# Fitting a nanobody to the helices and loops of Mycoplasma NusB

This site on the transcription antitermination protein NusB posed a mixed chemical problem. Its helices and loops presented hydrophobic side chains beside charged groups and exposed backbone, so a binder had to cover greasy surface without stranding polar atoms away from water.

Target sequence: METSSSAIWKRRVSVVQVIYSELITDQDFSKIDLSDQRDNWIDFENKIFDNYLNNKHKYISLVESYLKSNWSLERLNTLCASILLEAISEFYVFKTPVKVLITESVKTAKNYCDENEYRIVNRVLEDFLKNEAVNT

Starting nanobody: QVQLVESGGGLVQAGGSLRLSCAASGSSIKGYVMGWYRQAPGKQRELVATITPLGVTLYADSVKGRFTISRDNAKNTVYLQMNSLKPEDTAVYYCRHRQHYIRSSVDYWGQGTQVTVSS

Folding the sequences together gives this model.
Amino acid sequence: METSSSAIWKRRVSVVQVIYSELITDQDFSKIDLSDQRDNWIDFENKIFDNYLNNKHKYISLVESYLKSNWSLERLNTLCASILLEAISEFYVFKTPVKVLITESVKTAKNYCDENEYRIVNRVLEDFLKNEAVNT
Amino acid sequence: QVQLVESGGGLVQAGGSLRLSCAASGSSIKGYVMGWYRQAPGKQRELVATITPLGVTLYADSVKGRFTISRDNAKNTVYLQMNSLKPEDTAVYYCRHRQHYIRSSVDYWGQGTQVTVSS
Repeated sequence: METSSSAIWKRRVSVVQVIYSELITDQDFSKIDLSDQRDNWIDFENKIFDNYLNNKHKYISLVESYLKSNWSLERLNTLCASILLEAISEFYVFKTPVKVLITESVKTAKNYCDENEYRIVNRVLEDFLKNEAVNT
Repeated sequence: QVQLVESGGGLVQAGGSLRLSCAASGSSIKGYVMGWYRQAPGKQRELVATITPLGVTLYADSVKGRFTISRDNAKNTVYLQMNSLKPEDTAVYYCRHRQHYIRSSVDYWGQGTQVTVSS
């Protein structure tokens, strides 16, 4: 039986899943019916995803700025990118505490990404959140 | 380099079942889209089923309810359970490993395994 924190993690994963679908299909999800994908979504998921859609290219550029040269966007697995984009959007919408965002996003990466890739998720989020605290 | 080896094909009577396996090497399937495609003689290769790294599945209308795609990341293997087989399911079945990156994608294909369904 799922705890309250496990239920919230699964809601984040659901948003990651729809971001991932959007990225791999190269479709404008702001203009299509997503009711099947968003059927059980509440305010949490909806606000995170809608903010992602409104800021997609800005957030992709932001992720790129924290990648090392050997981890360019050409080599960043789209699932890892989706995890990062969910976390960045959630931060701007809800100001979720830094420690929670990192812990939850790395958990997603450990579950679904290969071993090398979850380390990228961890490092990029640490750098983003450290720099964002300074700039906000 | 990624290599994909399909197995489990063969001859089966209509109404029967087969389970295809696709063992991957050279790259993990974890974090990537896996799929099954098929090609009957004289026809173009067509989608049968896909499964995302997050477990979301998609099926061709012709196989919905009869076929099930699954993945086992620990064994680096994807499966296709084929039930209620029909002669029109006769084809070479190919495994696909698709690596999506933000600005590119790379596809790898297996050599195929023959499935023949007799009436």

All structures and binding effects described here were computed, and none was measured. Numbering is sequential along each chain and follows no antibody scheme. A script made each candidate by mutating the parent, the best design up to that point.

## 1. V33->P + L54->Y

Binder V33 in CDR1 rested against target Y20, while L54 in CDR2 touched target V16, Q17, L79 and Y112. With V33->P + L54->Y, predicted binding weakened. The proline met target F29 instead and the tyrosine reached Y20, but binder I102 lost its backbone hydrogen bond to target L76. That distant loss suggested a shifted binding pose.

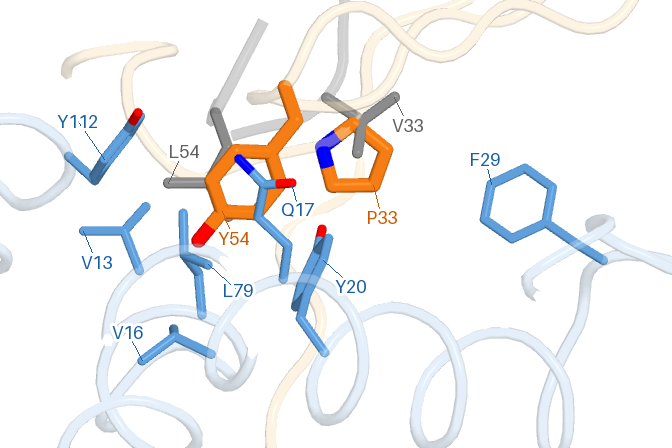
L54->Y + V33->P near target Y20, F29 and Y112, with old side chains gray, new ones orange and target residues blue. Throughout, dashed lines are the polar contacts of just the one model drawn; the discussion ignores those that don't recur across predictions.

## 2. I102->V + R103->G

In CDR3, binder I102 paired backbones with target L76, and R103 formed a salt bridge with target E64. In the modelled complex, I102->V + R103->G enhanced affinity and was carried forward. Valine kept the pairing, packed against L76 and added a backbone hydrogen bond to target T78, while glycine made no lasting contact. Smaller residues may have let the loop settle closer, outweighing the lost salt bridge.

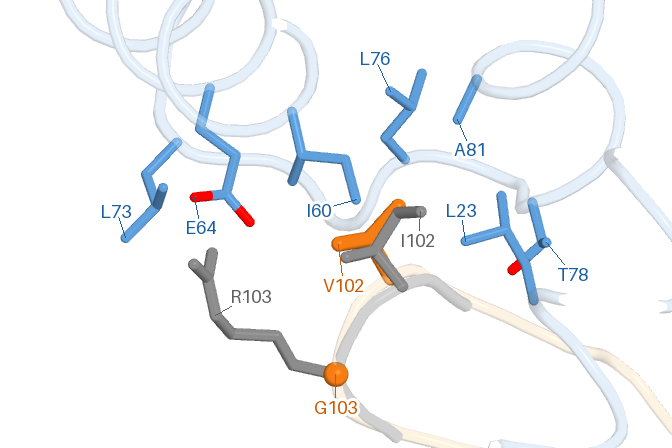
I102->V + R103->G near target E64, L76 and T78.

## 3. L54->F + L58->K

Binder L54 lay against target V16, Q17, L79 and Y112; L58, also in CDR2, had no stable partner. Introduced together, L54->F + L58->K improved predicted affinity, giving a new parent. Phenylalanine gave up target V16 but gained V13 and Y20, while binder V33 loosened from Y20. The lysine stayed unengaged, so broader hydrophobic coverage was the likelier explanation, though the mutations were not separated.

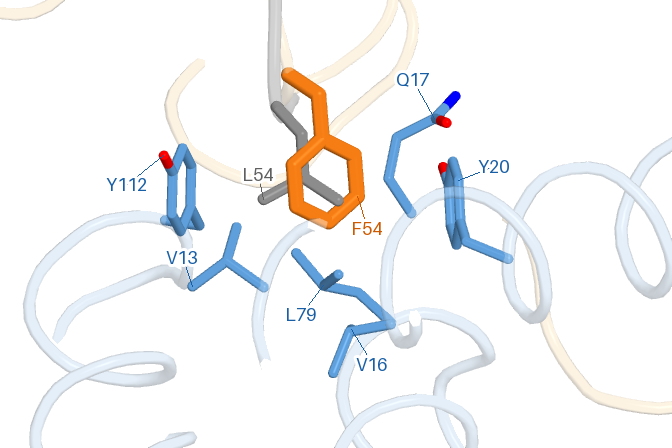
L54->F among target V13, Q17, Y20, L79 and Y112.

## 4. Y32->G + Y101->S

Binder Y32 in CDR1 hydrogen-bonded to target D114. Y101 in CDR3 lay across target R75, L76 and N77, its backbone bonded to T78. The Y32->G + Y101->S variant was predicted to be far less able to bind. Glycine lost the D114 bond; serine kept the T78 bond and reached the target's E74 backbone, but lost the packing. A small polar group apparently could not repay the removal of two rings.

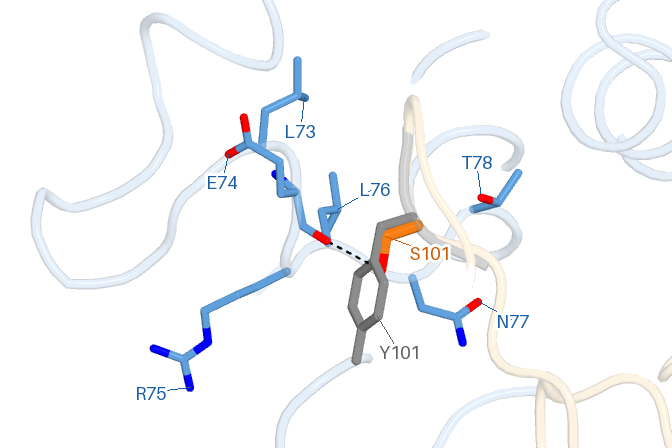
Y101->S beside target E74, R75, L76, N77 and T78.

## 5. K30->M + V106->Y

Binder K30 in CDR1 hydrogen-bonded to the backbone of target K110 and touched Y112 and C113; V106 in CDR3 grazed target R75. With K30->M + V106->Y, computed binding weakened. Methionine preserved the packing but lacked an amino group to donate the hydrogen bond, a plausible cause. The tyrosine remained peripheral.

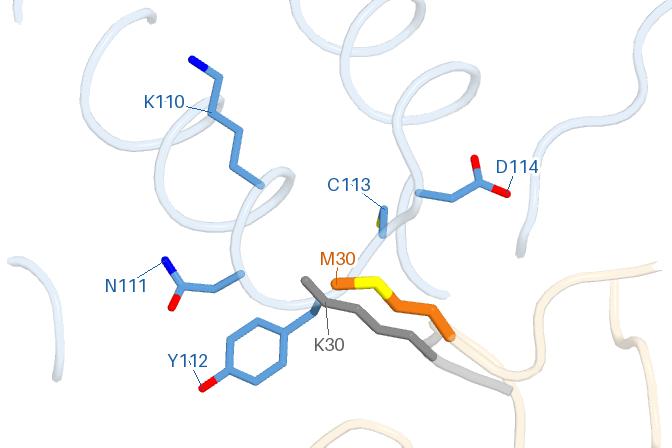
K30->M beside target K110, Y112 and C113.

## 6. G31->D + V33->L

Binder G31 in CDR1 paired backbones with target Y112, and V33 brushed target Y20. For the modelled complex, G31->D + V33->L reduced affinity greatly. Leucine reached target I24. Aspartate bonded to the target's D114 backbone but lost the Y112 pairing and sat near the acidic side chains of D114 and E117, where repulsion probably contributed. Two CDR3 backbone bonds to target T78 also disappeared.

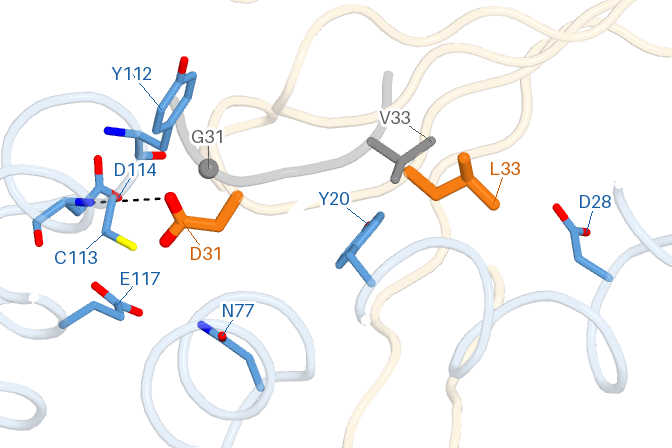
G31->D + V33->L near target Y20, Y112, D114 and E117.

## 7. K30->H + Y101->E

Binder K30 held the target's K110 backbone, and Y101 covered target R75 through N77. Introduced into the parent, K30->H + Y101->E severely compromised predicted affinity. Histidine bonded to the target's C113 backbone instead. Glutamate formed a salt bridge with R75 but lost N77 and T78, suggesting that complementary charge could not replace the original fit.

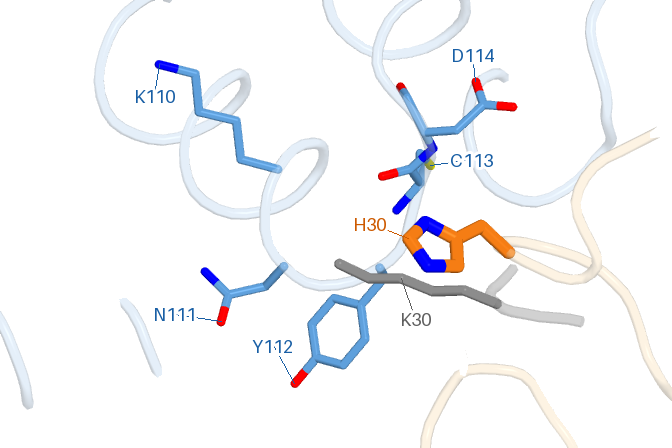
K30->H near target K110, C113 and D114.

## 8. Y32->N + P53->W

Binder Y32 bonded to target D114, and P53 in CDR2 nestled against target Y20 and L79. Y32->N + P53->W was expected to leave the nanobody much less able to bind. Asparagine only skimmed target N77. Tryptophan made extensive contacts but displaced binder F54 from target Y20, L79 and Y112, as though the two rings competed for one surface.

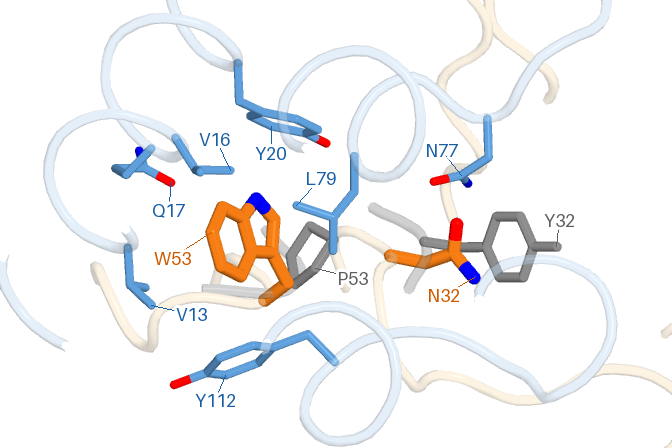
P53->W + Y32->N near target Y20, N77, L79 and Y112.

## 9. F54->Y + V102->S

Binder F54 covered target V13, Q17, Y20, L79 and Y112, while V102 engaged target L76 and T78. With F54->Y + V102->S, predicted binding fell sharply. The complex could not be modelled reliably, so no contacts explained the result. Both mutations put hydroxyls at previously nonpolar contacts, where burial could have been costly.

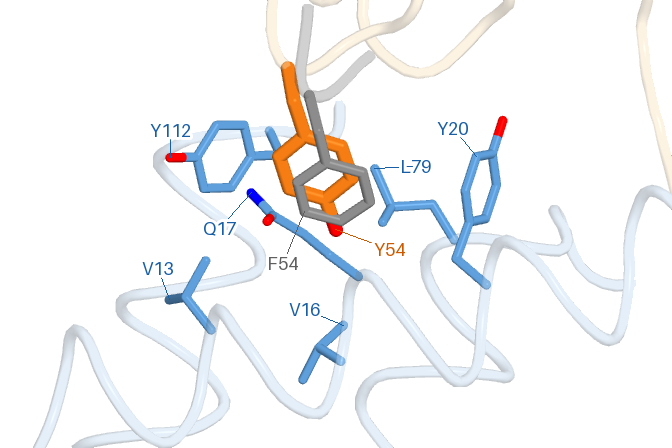
F54->Y with target V13, Y20, L79 and Y112.

## 10. T52->D + Q99->K

Binder T52 in CDR2 lightly touched target Y20 and I24, and Q99 in CDR3 had no regular partner. For the computed complex, T52->D + Q99->K was an affinity-enhancing change, and this candidate became the parent. Aspartate only grazed Y20, and lysine made no persistent contact. The contacts did not explain the gain, although longer-range electrostatics might have mattered.

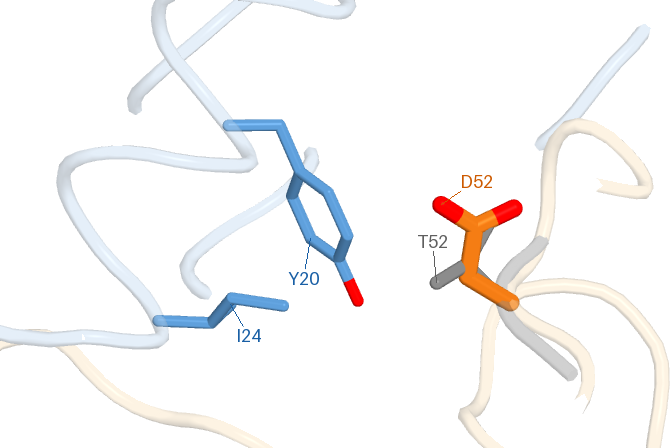
T52->D beside target Y20 and I24.

## 11. Y32->I + S104->T

Binder Y32 now both packed against and bonded to target D114; S104 in CDR3 brushed target R75. Introducing Y32->I + S104->T lowered predicted affinity. Isoleucine lost contact, and threonine only skimmed target E74. Losing D114 seemed to outweigh a new salt bridge between binder K99 and target E117.

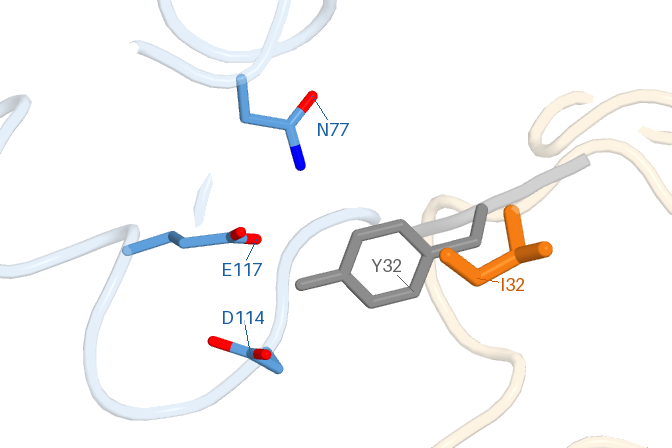
Y32->I near target N77, D114 and E117.

## 12. F54->L + Y101->F

Binder F54 covered the patch around target Y20, and Y101 spanned target R75 through N77. The F54->L + Y101->F variant was predicted to bind less well. Leucine lost target V13 and Y20, phenylalanine lost N77, and binder Y32 lost its bond to target D114. The result fitted a preference for phenylalanine at 54, though the missing hydroxyl at 101 may also have counted.

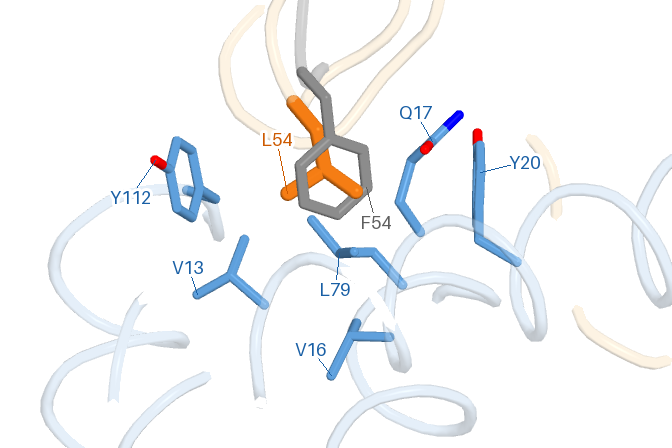
F54->L among target V13, Q17, Y20, L79 and Y112.

## 13. K30->Y + Y101->N

Binder K30 bonded to the target's K110 backbone, while Y101 rested on the target's R75 loop. With K30->Y + Y101->N, modelled binding weakened greatly. Tyrosine retained the packing at 30 without the hydrogen bond. Asparagine bonded to the backbones of target E74 and N77, but binder Y32 left target D114. The new polar contacts apparently fell short of replacing those lost.

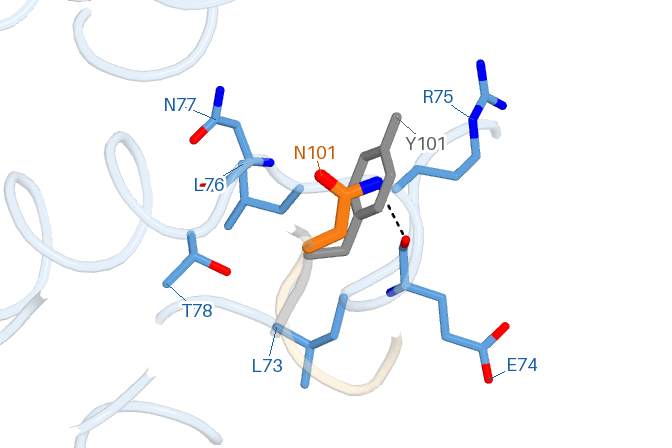
Y101->N beside target E74, R75, L76 and N77.

## 14. V33->H + Y101->R

Binder V33 grazed target Y20, and Y101 engaged target R75 through T78. In the predicted complex, V33->H + Y101->R was strongly affinity-reducing. Histidine gained packing and a hydrogen bond with Y20. Arginine reached target E74 and bonded to the R75 backbone but abandoned N77 and T78, and binder Y32 again left target D114. Those losses probably dominated.

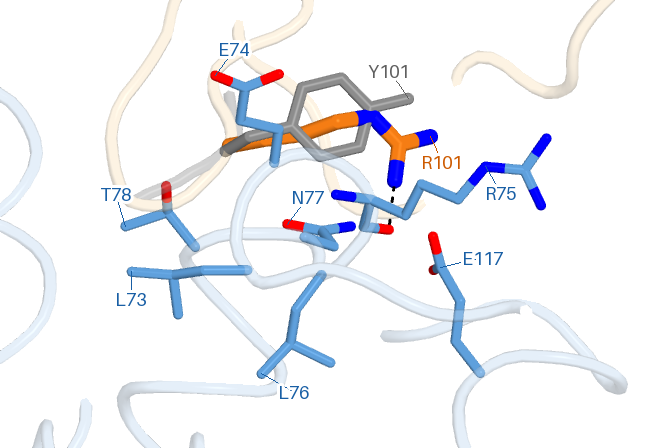
Y101->R near target E74, R75, L76 and T78.

## 15. S28->R + V56->Q

Binder S28 in CDR1 and V56 in CDR2 made glancing contact with target D114 and Q17, respectively. Introduced into the binder, S28->R + V56->Q roughly conserved predicted affinity, and the parent was retained. Arginine leaned on D114 without forming a salt bridge, and glutamine stayed marginal, suggesting tolerant positions at the rim.

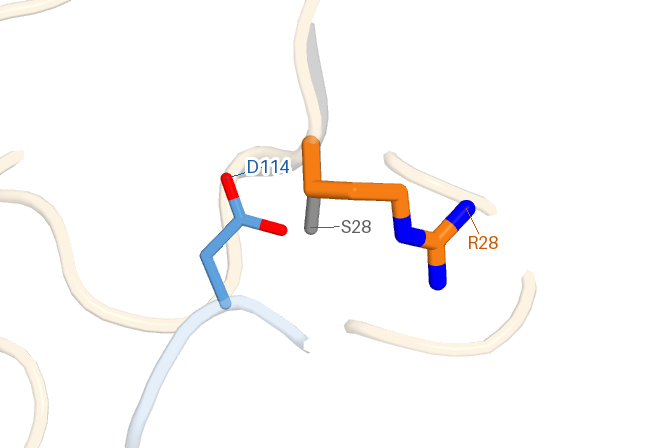
S28->R beside target D114.

## 16. F54->Y + V102->Y

Binder F54 occupied the target's Y20 patch, and V102 touched target L76 and T78. F54->Y + V102->Y was expected to leave the binder far less able to bind. Y54 kept the same partners, though its hydroxyl may have been costly to bury. Y102 reached target I60 and E64 and kept the backbone pairing, but lost L76 packing and the T78 bond, perhaps through excess bulk.

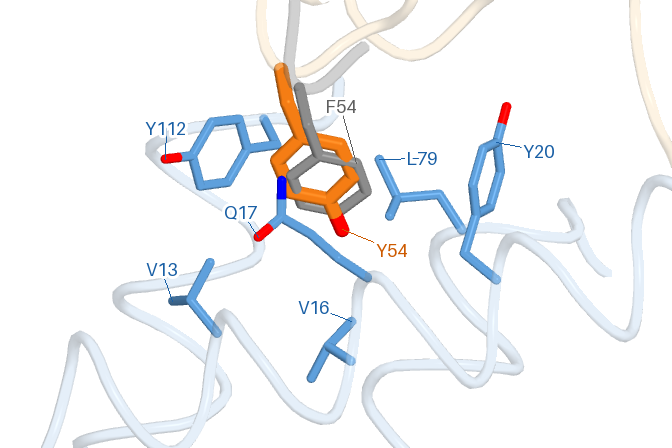
F54->Y among target V13, Q17, Y20, L79 and Y112.

## 17. Y32->F + Y101->R

Binder Y32 held target D114, and Y101 lay along target R75 through T78. With Y32->F + Y101->R, computed binding dropped steeply. Phenylalanine, lacking the hydroxyl, exchanged D114 for target N77, and arginine retained only R75 and L76. A flexible cation beside R75 probably substituted poorly for a ring, although the two effects could not be separated.

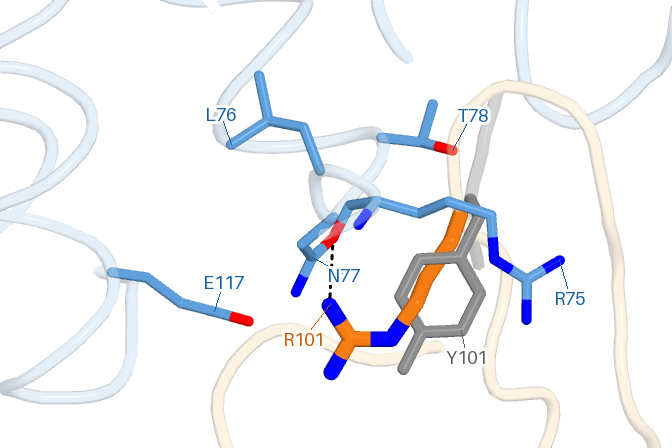
Y101->R beside target R75, L76, N77 and T78.

## 18. Y32->S + F54->I

Binder Y32 contacted target D114, and F54 covered the target's Y20 patch. For the modelled complex, Y32->S + F54->I reduced affinity. Serine found no steady partner and isoleucine missed Y20, although binder V33 regained it and D52 bonded to target Q17. Both replacements appeared too short to do the rings' work.

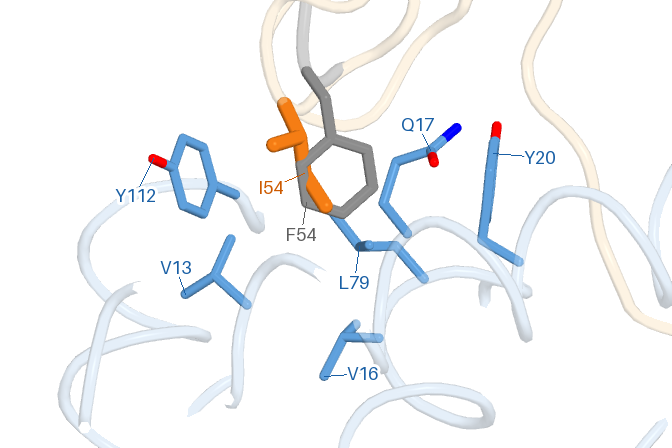
F54->I among target V13, Q17, Y20, L79 and Y112.

## The resulting design and the target's preferences

Candidate 10 was the best design, carrying T52->D + L54->F + L58->K + Q99->K + I102->V + R103->G. It was predicted to bind far better than the starting nanobody, with a confidently modelled interface.

Final sequence: QVQLVESGGGLVQAGGSLRLSCAASGSSIKGYVMGWYRQAPGKQRELVATIDPFGVTKYADSVKGRFTISRDNAKNTVYLQMNSLKPEDTAVYYCRHRKHYVGSSVDYWGQGTQVTVSS

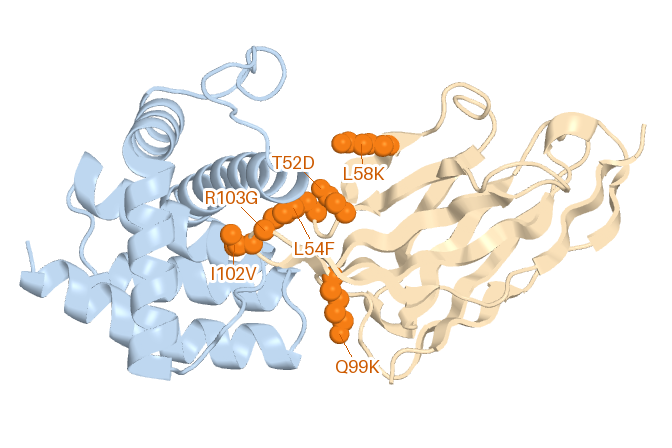
The final complex, with the target pale blue, the binder pale orange and side chains that differ from the start shown as orange spheres.

The predictions favored three contact regions, though paired mutations left individual contributions uncertain. In CDR1, they favored lysine at 30 to reach the target's K110 backbone, glycine at 31 to pair with target Y112, and tyrosine at 32 to hold target D114. In CDR2, they favored compact proline at 53 beside phenylalanine at 54, together covering target Y20 and L79. In CDR3, H100, which was never varied, joined Y101 and V102 in backbone bonds to target T78, with tyrosine preferred at 101 and a small hydrophobic residue at 102, followed by glycine.

Predicted binding suffered in candidates with an acid at 31, tryptophan at 53, tyrosine or aliphatic residues at 54, serine or tyrosine at 102, or any tested replacement of binder K30, Y32 or Y101. Overall, the predictions favored keeping close packing and backbone hydrogen bonds over trading them for salt bridges.